Side-chain choices in a minibinder for FliT

A tryptophan, flanked by arginines, stands out on the helical binding site of the bacterial flagellar protein FliT, the target of this 72-residue minibinder.

Target sequence: MERERQQQQLYALVKEMNEALDRKRWRRLPGLHQQVMRVFHDYAAWETDATALREVKDTLHAAFEVLIARRTQRAEELKARMDQHQQNQEGMLAYSMVNLISEKA

Starting binder: SDPQERYVFDVGSENFTPENLASPEAISRLLKILYKFREDNPEPPPKYEAIAKLVDEVIDFLEAVKYLQPVP

This is the structural model for those sequences.
């Protein structure tokens, strides 16, 4: 059935998005996301059963809440690395200035 | 100090908020700054290779999540 095929396709794409993130392949996300939105757009354009449409929307909503939580987690990891790198650079700068002064003395 | 390197730190540290990450416009502004940094520093000297790599990872992340929004 076309309904079941498109629903299966949507859920497989969401699963693939999560699997890509499990492997830290963030670059795959925009293409997979675009495919989800395209398939959903095509499905929603002809689905006349309001209950079926709502169930698909609710499932996608829950799945995207998980993806957004994973976005937040990655942002915190990157923030921590930026903060750590900034502290190292400030220490390196201070050390370099002390050495320069010592060489002139 | 390197003003461009501090500028990237300021952008990354303060601007990774839930509000900004949910806004394609805010992400675009962050990306513009990071692309500018990489354009100005295409071949970083050895002491800056780690920060340049981190900037590239941030760019990849922001591009990947730029349009990731809650489903309406």
């Amino acid at each position: 059935m076309e309904r079941e095929r498109q629903q299966q396709q949507l859920y497989a794409l969401v699963k693939e998005m999560n699997e890509a993130l499990d492997r830290k392949r963030w670059r795959r996300l925009p293409g997979l996301h675009q495919q989800v939105m395209r398939v959903f757009h095509d499905y929603a354009a002809w689905e006349t059963d309001a209950t079926a449409l709502r169930e698909v929307k609710d499932t996608l909503h829950a799945a995207f809440e998980v993806l957004i939580a994973r976005r937040t987690q990655r942002a915190e990891e990157l923030k921590a690395r930026m903060d750590q790198h900034q502290q190292n650079q400030e220490g390196m700068l201070a050390y370099s200035m002390v050495n320069l002064i010592s060489e002139k003395a | 100090s390197d003003p461009q390197e501090r500028y990237v730190f300021d952008v990354g540290s303060e601007n990774f908020t839930p509000e900004n990450l949910a806004s394609p416009e805010a992400i675009s502004r962050l990306l513009k700054i990071l692309y500018k940094f990489r354009e100005d520093n295409p071949e970083p000297p050895p002491k800056y290779e780690a920060i340049a790599k981190l900037v590239d990872e941030v760019i990849d992340f922001l591009e990947a999540v730029k349009y990731l929004q809650p489903v309406p």

All structures and outcomes here are computed, reflecting predicted interface quality without experimental support. Each mutant is built from and compared with the reference, the best design so far. Substituted positions always belong to the binder.

1. What follows from F to V at position 16 with A to L at position 50? A large predicted loss. The loop phenylalanine lies against target A75, L78 and M82, whereas valine reaches only A75 and K79. The new leucine meets target H85, but the binder shifts, and neither substitution can be blamed alone.

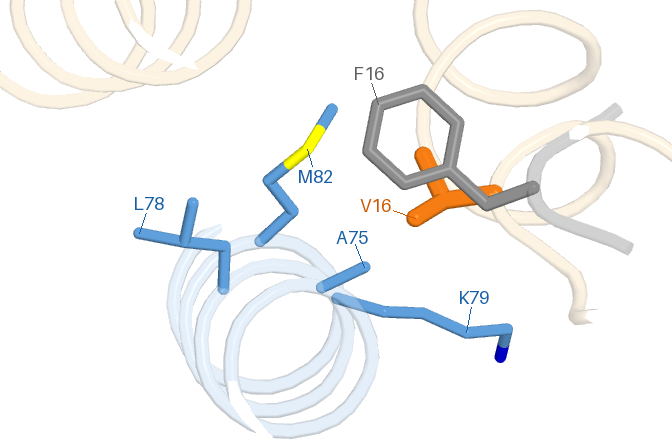
F to V at position 16, old side chain gray and new orange, with target A75, L78, K79 and M82 in blue. These views use one predicted model apiece and draw its polar contacts as dashes; the discussion ignores those that don't recur across predictions.

2. How about I to T at position 51 with A to M at position 64? Predicted binding is much weaker. Threonine adds a hydrogen bond to target H85, while methionine trades target P30 for R71. Binder F61 leaves target W26, which suggests crowding near the tryptophan.

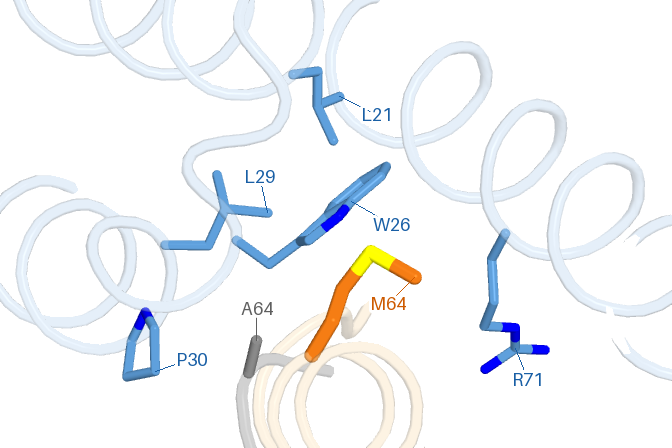
A to M at position 64, with target W26, P30 and R71.

3. What do S to A at position 1 and L to V at position 68 do? They are predicted to be strongly deleterious. Position 1 makes no lasting contact, so the shorter valine is the likelier cause: it keeps target F64 and finds M17, but gives up leucine's packing against L67, I68 and R71.

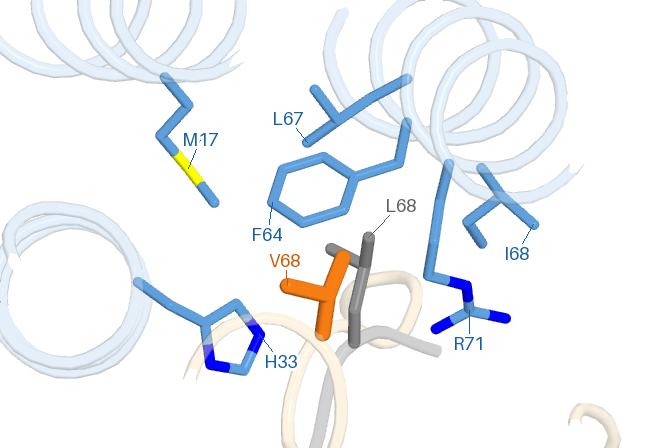
L to V at position 68, with target M17, F64, L67, I68 and R71.

4. Where do E to Y at position 5 and L to W at position 21 lead? To a predicted loss. Tyrosine forfeits glutamate's hydrogen bond to target Q89. Tryptophan rests on target A75, without the packing and backbone hydrogen bond that leucine offers R71.

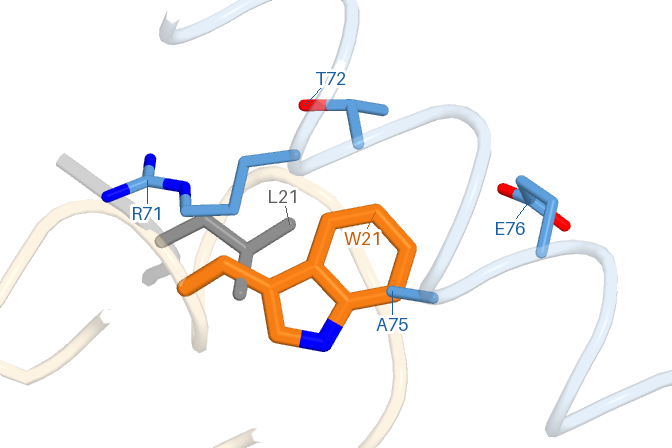
L to W at position 21, with target R71 and A75.

5. And L to V at position 21 alone? Predicted binding is weaker. Valine also exchanges target R71 for A75 as the binder moves. Since larger and smaller residues both lose that arginine, leucine's shape probably matters.

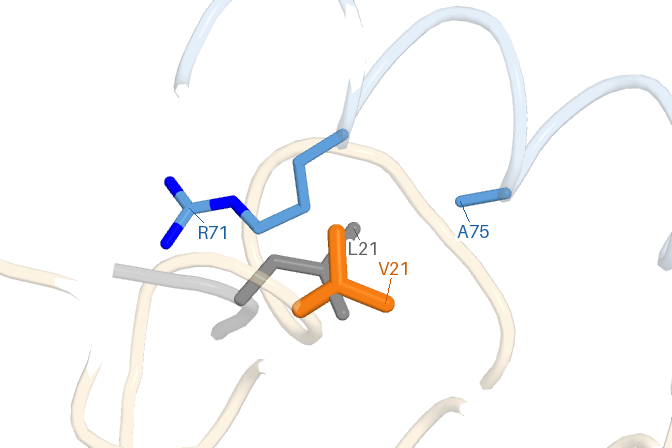
L to V at position 21, with target R71 and A75.

6. What does V to F at position 71 bring? A predicted gain, making this mutant the reference. Valine touches target H61 and F64. Phenylalanine keeps both, along with the backbone hydrogen bond to H61, and extends to M37, F40, K57 and L60. The ring apparently fills a largely hydrophobic patch beyond valine's reach.

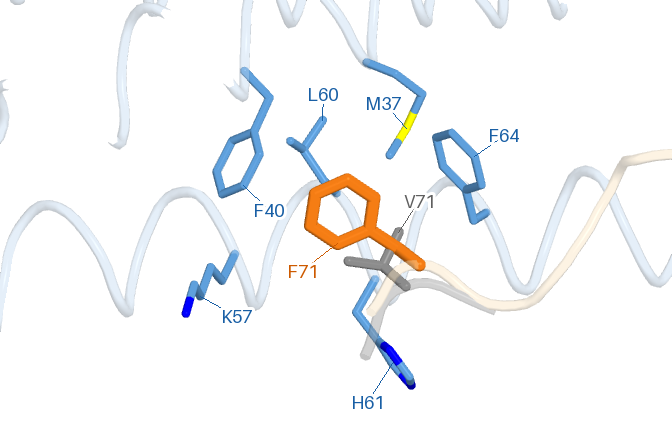
V to F at position 71, with target M37, F40, L60, H61 and F64.

7. How do P to T at position 3 and F to Y at position 61 fare? The predicted loss is large. Position 3 stays off the interface. Tyrosine retains the ring's neighbours and hydrogen-bonds to the backbone of target R71, yet binder F16 leaves target A75 and L78. Accommodating the hydroxyl may be what displaces the binder.

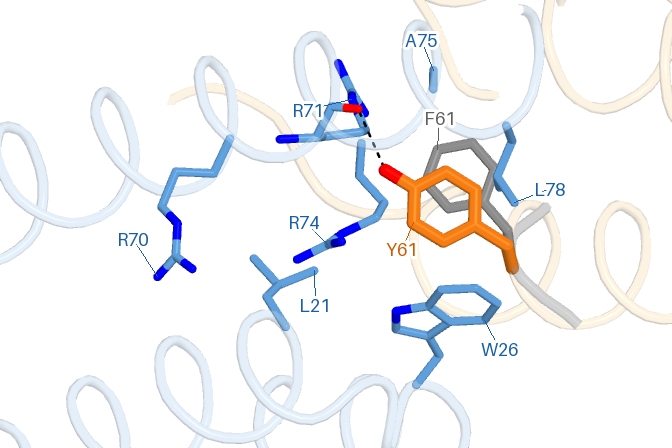
F to Y at position 61, with target W26, R71, R74, A75 and L78.

8. What about F to T at position 9 with F to E at position 16? The pair is predicted to be deleterious. Position 9 lets go of target Q86 and L93, and position 16 of A75, L78, K79 and M82. Polar replacements seem poorly suited to covering this partly greasy surface.

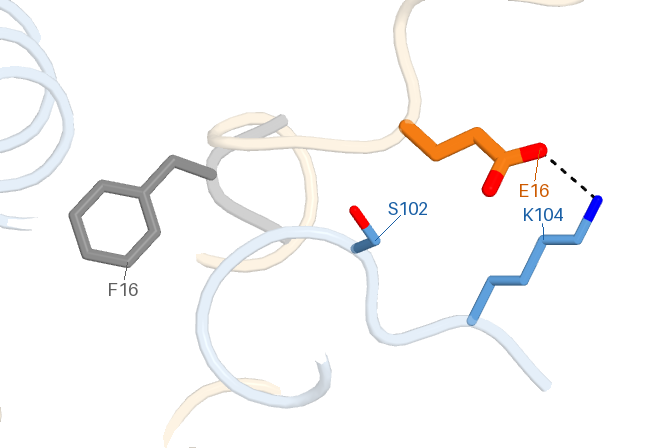
F to E at position 16, the old binder overlaid on the new pose, with target S102 and K104.

9. What comes of F to L at position 16 with A to G at position 64? Predicted binding is stronger, and both enter the reference. Leucine keeps only target M82, and glycine merely grazes W26 and P30, where alanine packed, so local contacts do not explain the gain. The binder's shift may, as its Y35 and E63 now engage target R27.

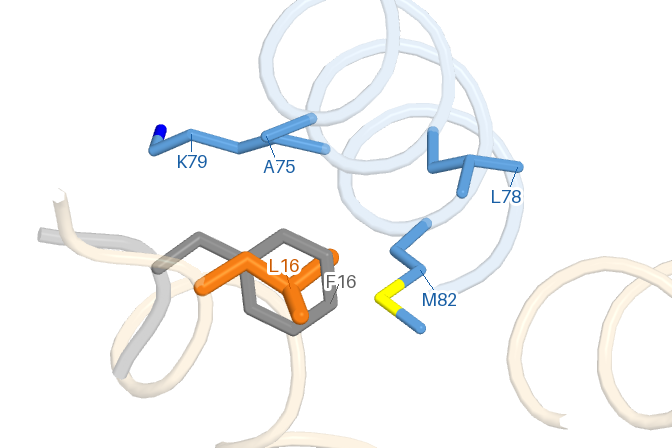
F to L at position 16, with target A75, L78, K79 and M82.

10. What is the effect of F to K at position 61? It is predicted to be strongly deleterious. Phenylalanine nestles among target W26, R71, R74, A75 and L78, while lysine retains only W26. A flexible, positive side chain presumably fills this space badly and is repelled by the arginines.

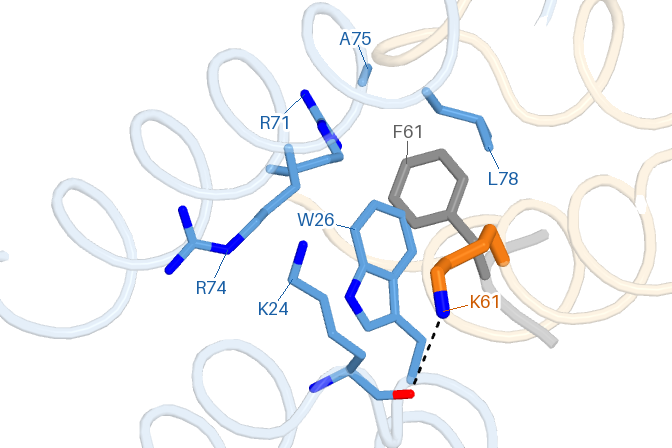
F to K at position 61, with target W26, R71, R74, A75 and L78.

11. How does D to H at position 60 combine with E to D at position 63? Predicted binding weakens. Histidine lies against target W26 and R27 but loses aspartate's salt bridge to R27. Position 63 now forms such a bridge, apparently without compensating.

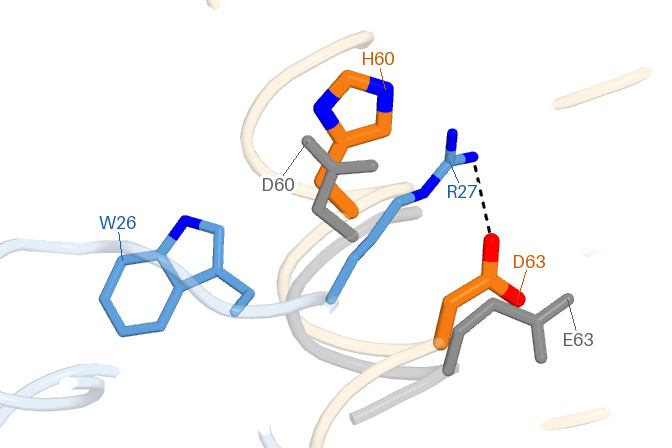
D to H at position 60 and E to D at position 63, with target W26 and R27.

12. What of S to H at position 1 with D to Q at position 60? The result is a predicted loss. Position 1 remains unengaged. Glutamine touches target W26 and R27, but its neutral amide cannot form the salt bridge, a plausible cause.

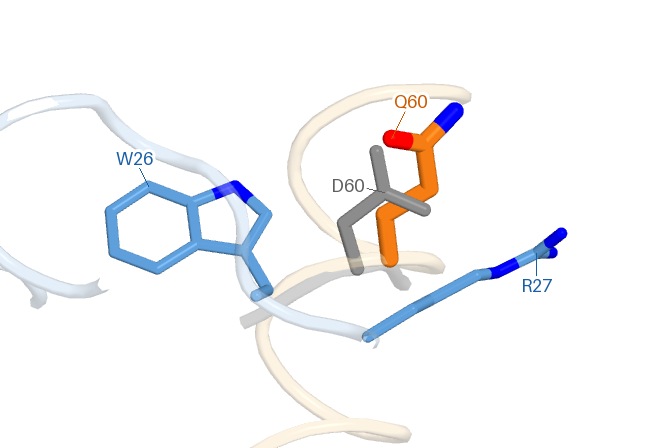
D to Q at position 60, with target W26 and R27.

13. And D to K at position 40 with D to E at position 60? This mutant is predicted to bind more weakly. Position 40 has no stable target partner, and glutamate preserves the bridge to target R27. Binder Y35 loses its hydrogen bond to that arginine, so length may matter alongside charge, though the distant charge reversal could contribute.

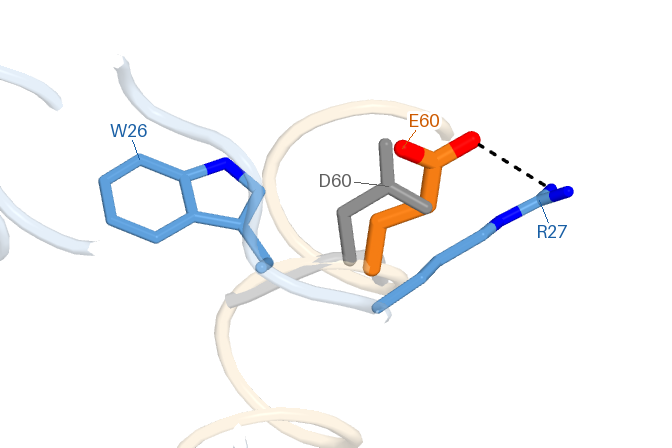
D to E at position 60, with target W26 and R27.

14. What happens with D to T at position 10 and Y to V at position 48? They are predicted to be neutral, and the reference stands. Neither position holds the target before or after, and binder S13 and Y35 shed contacts at little apparent cost.

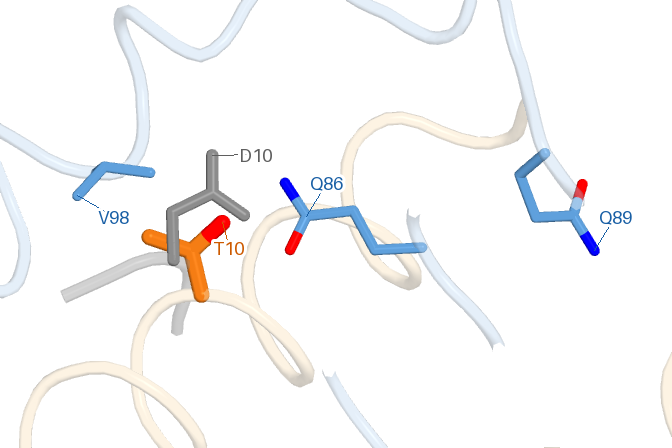
D to T at position 10, with target Q86, Q89 and V98.

15. Where do N to Y at position 41 and D to F at position 60 leave us? With a predicted loss. Tyrosine newly reaches target L100, and phenylalanine leans on W26 and R27. The added packing seemingly cannot repay the missing salt bridge to target R27.

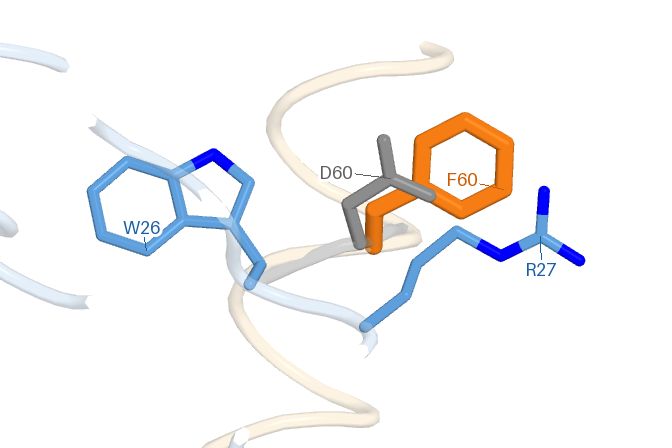
D to F at position 60, with target W26 and R27.

16. How about F to L at position 9 with D to R at position 10? The pair is predicted to be beneficial and joins the reference. Phenylalanine by now only brushes target Q89, whereas leucine settles against M82, H85 and Q86. Arginine scarcely reaches target Q86, so leucine looks the likelier contributor, though no mutant separates them.

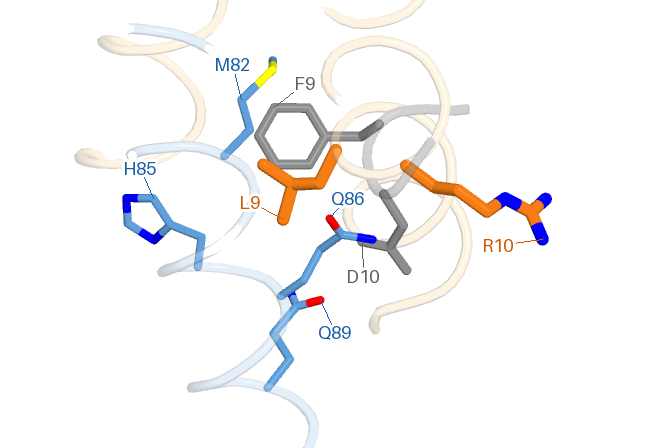
F to L at position 9 and D to R at position 10, with target M82, H85, Q86 and Q89.

17. What do L to F at position 16 and G to L at position 64 yield? Much weaker predicted binding. Phenylalanine adds target A75 and M82, and leucine presses on W26 and P30. However, binder F61 loses target W26, again suggesting that bulk at position 64 disturbs more valuable packing.

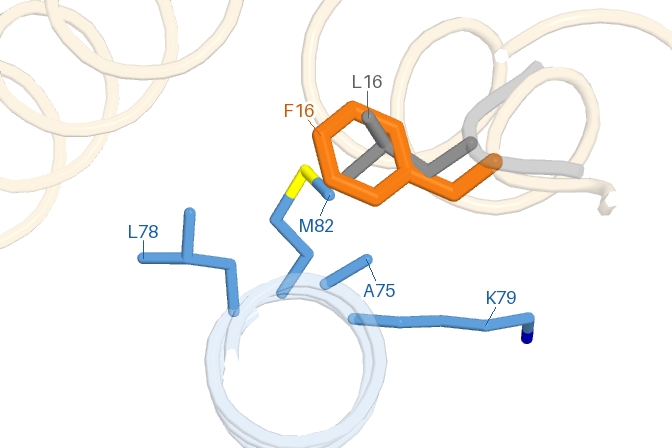
L to F at position 16, with target A75, L78, K79 and M82.

18. What follows from A to S at position 22 with P to Q at position 72? The prediction is neutral, so neither is kept. Position 22 skims target R71 either way. Glutamine drops proline's contact with target M37, which therefore seems dispensable.

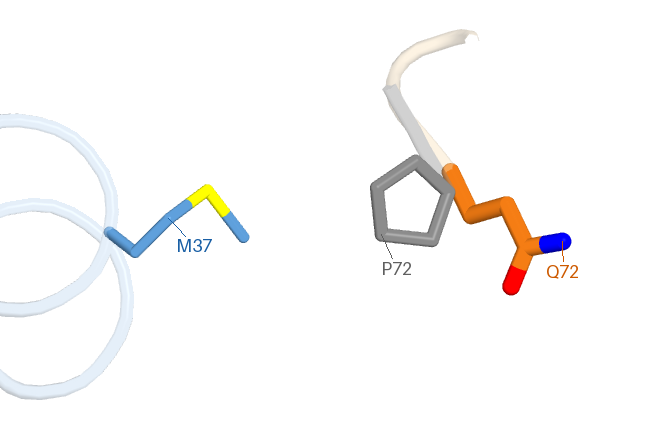
P to Q at position 72, with target M37.

19. How do G to Y at position 64 and F to I at position 71 fare? They give a large predicted loss. Tyrosine lies on target W26, R27 and P30, while binder D60 and E63 stop packing against R27. Isoleucine loses target F40 and the backbone hydrogen bond to H61. Either substitution could be responsible.

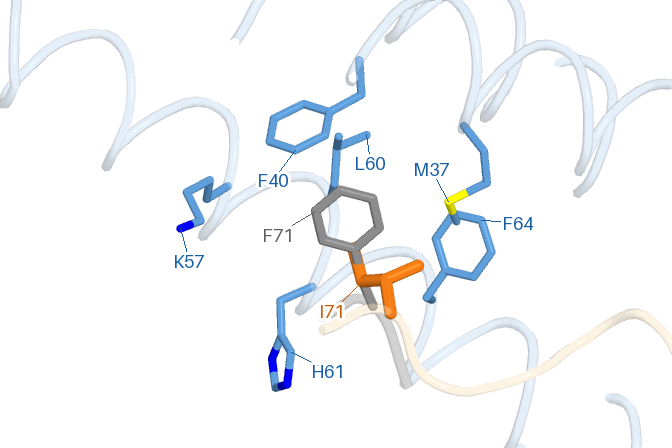
F to I at position 71, with target M37, F40, L60, H61 and F64.

The best design overall is mutant 16, which carries L9, R10, L16, G64 and F71. Its interface is confidently modelled, and its predicted binding is much stronger than that of the start.

Final binder: SDPQERYVLRVGSENLTPENLASPEAISRLLKILYKFREDNPEPPPKYEAIAKLVDEVIDFLEGVKYLQPFP

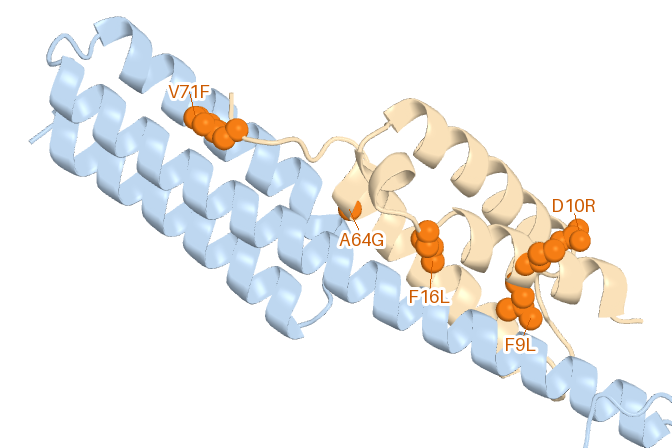
The final complex, target pale blue and binder pale orange, with side chains that differ from the start as orange spheres.

What, then, does FliT want? The predictions favor hydrophobic anchors of particular shapes: phenylalanine at position 61 beside target W26, phenylalanine at 71 against target M37 and F40, and leucines at 21 and 68 around target R71. On the evidence of paired substitutions, they also favor leucines at 9 and 16, glycine at 64, and aspartate at 60 facing target R27. They argue against a hydroxyl or positive charge at 61, bulk at 64, a shorter side chain at 68, and any tested replacement of the aspartate at 60, even one that touches more of the target.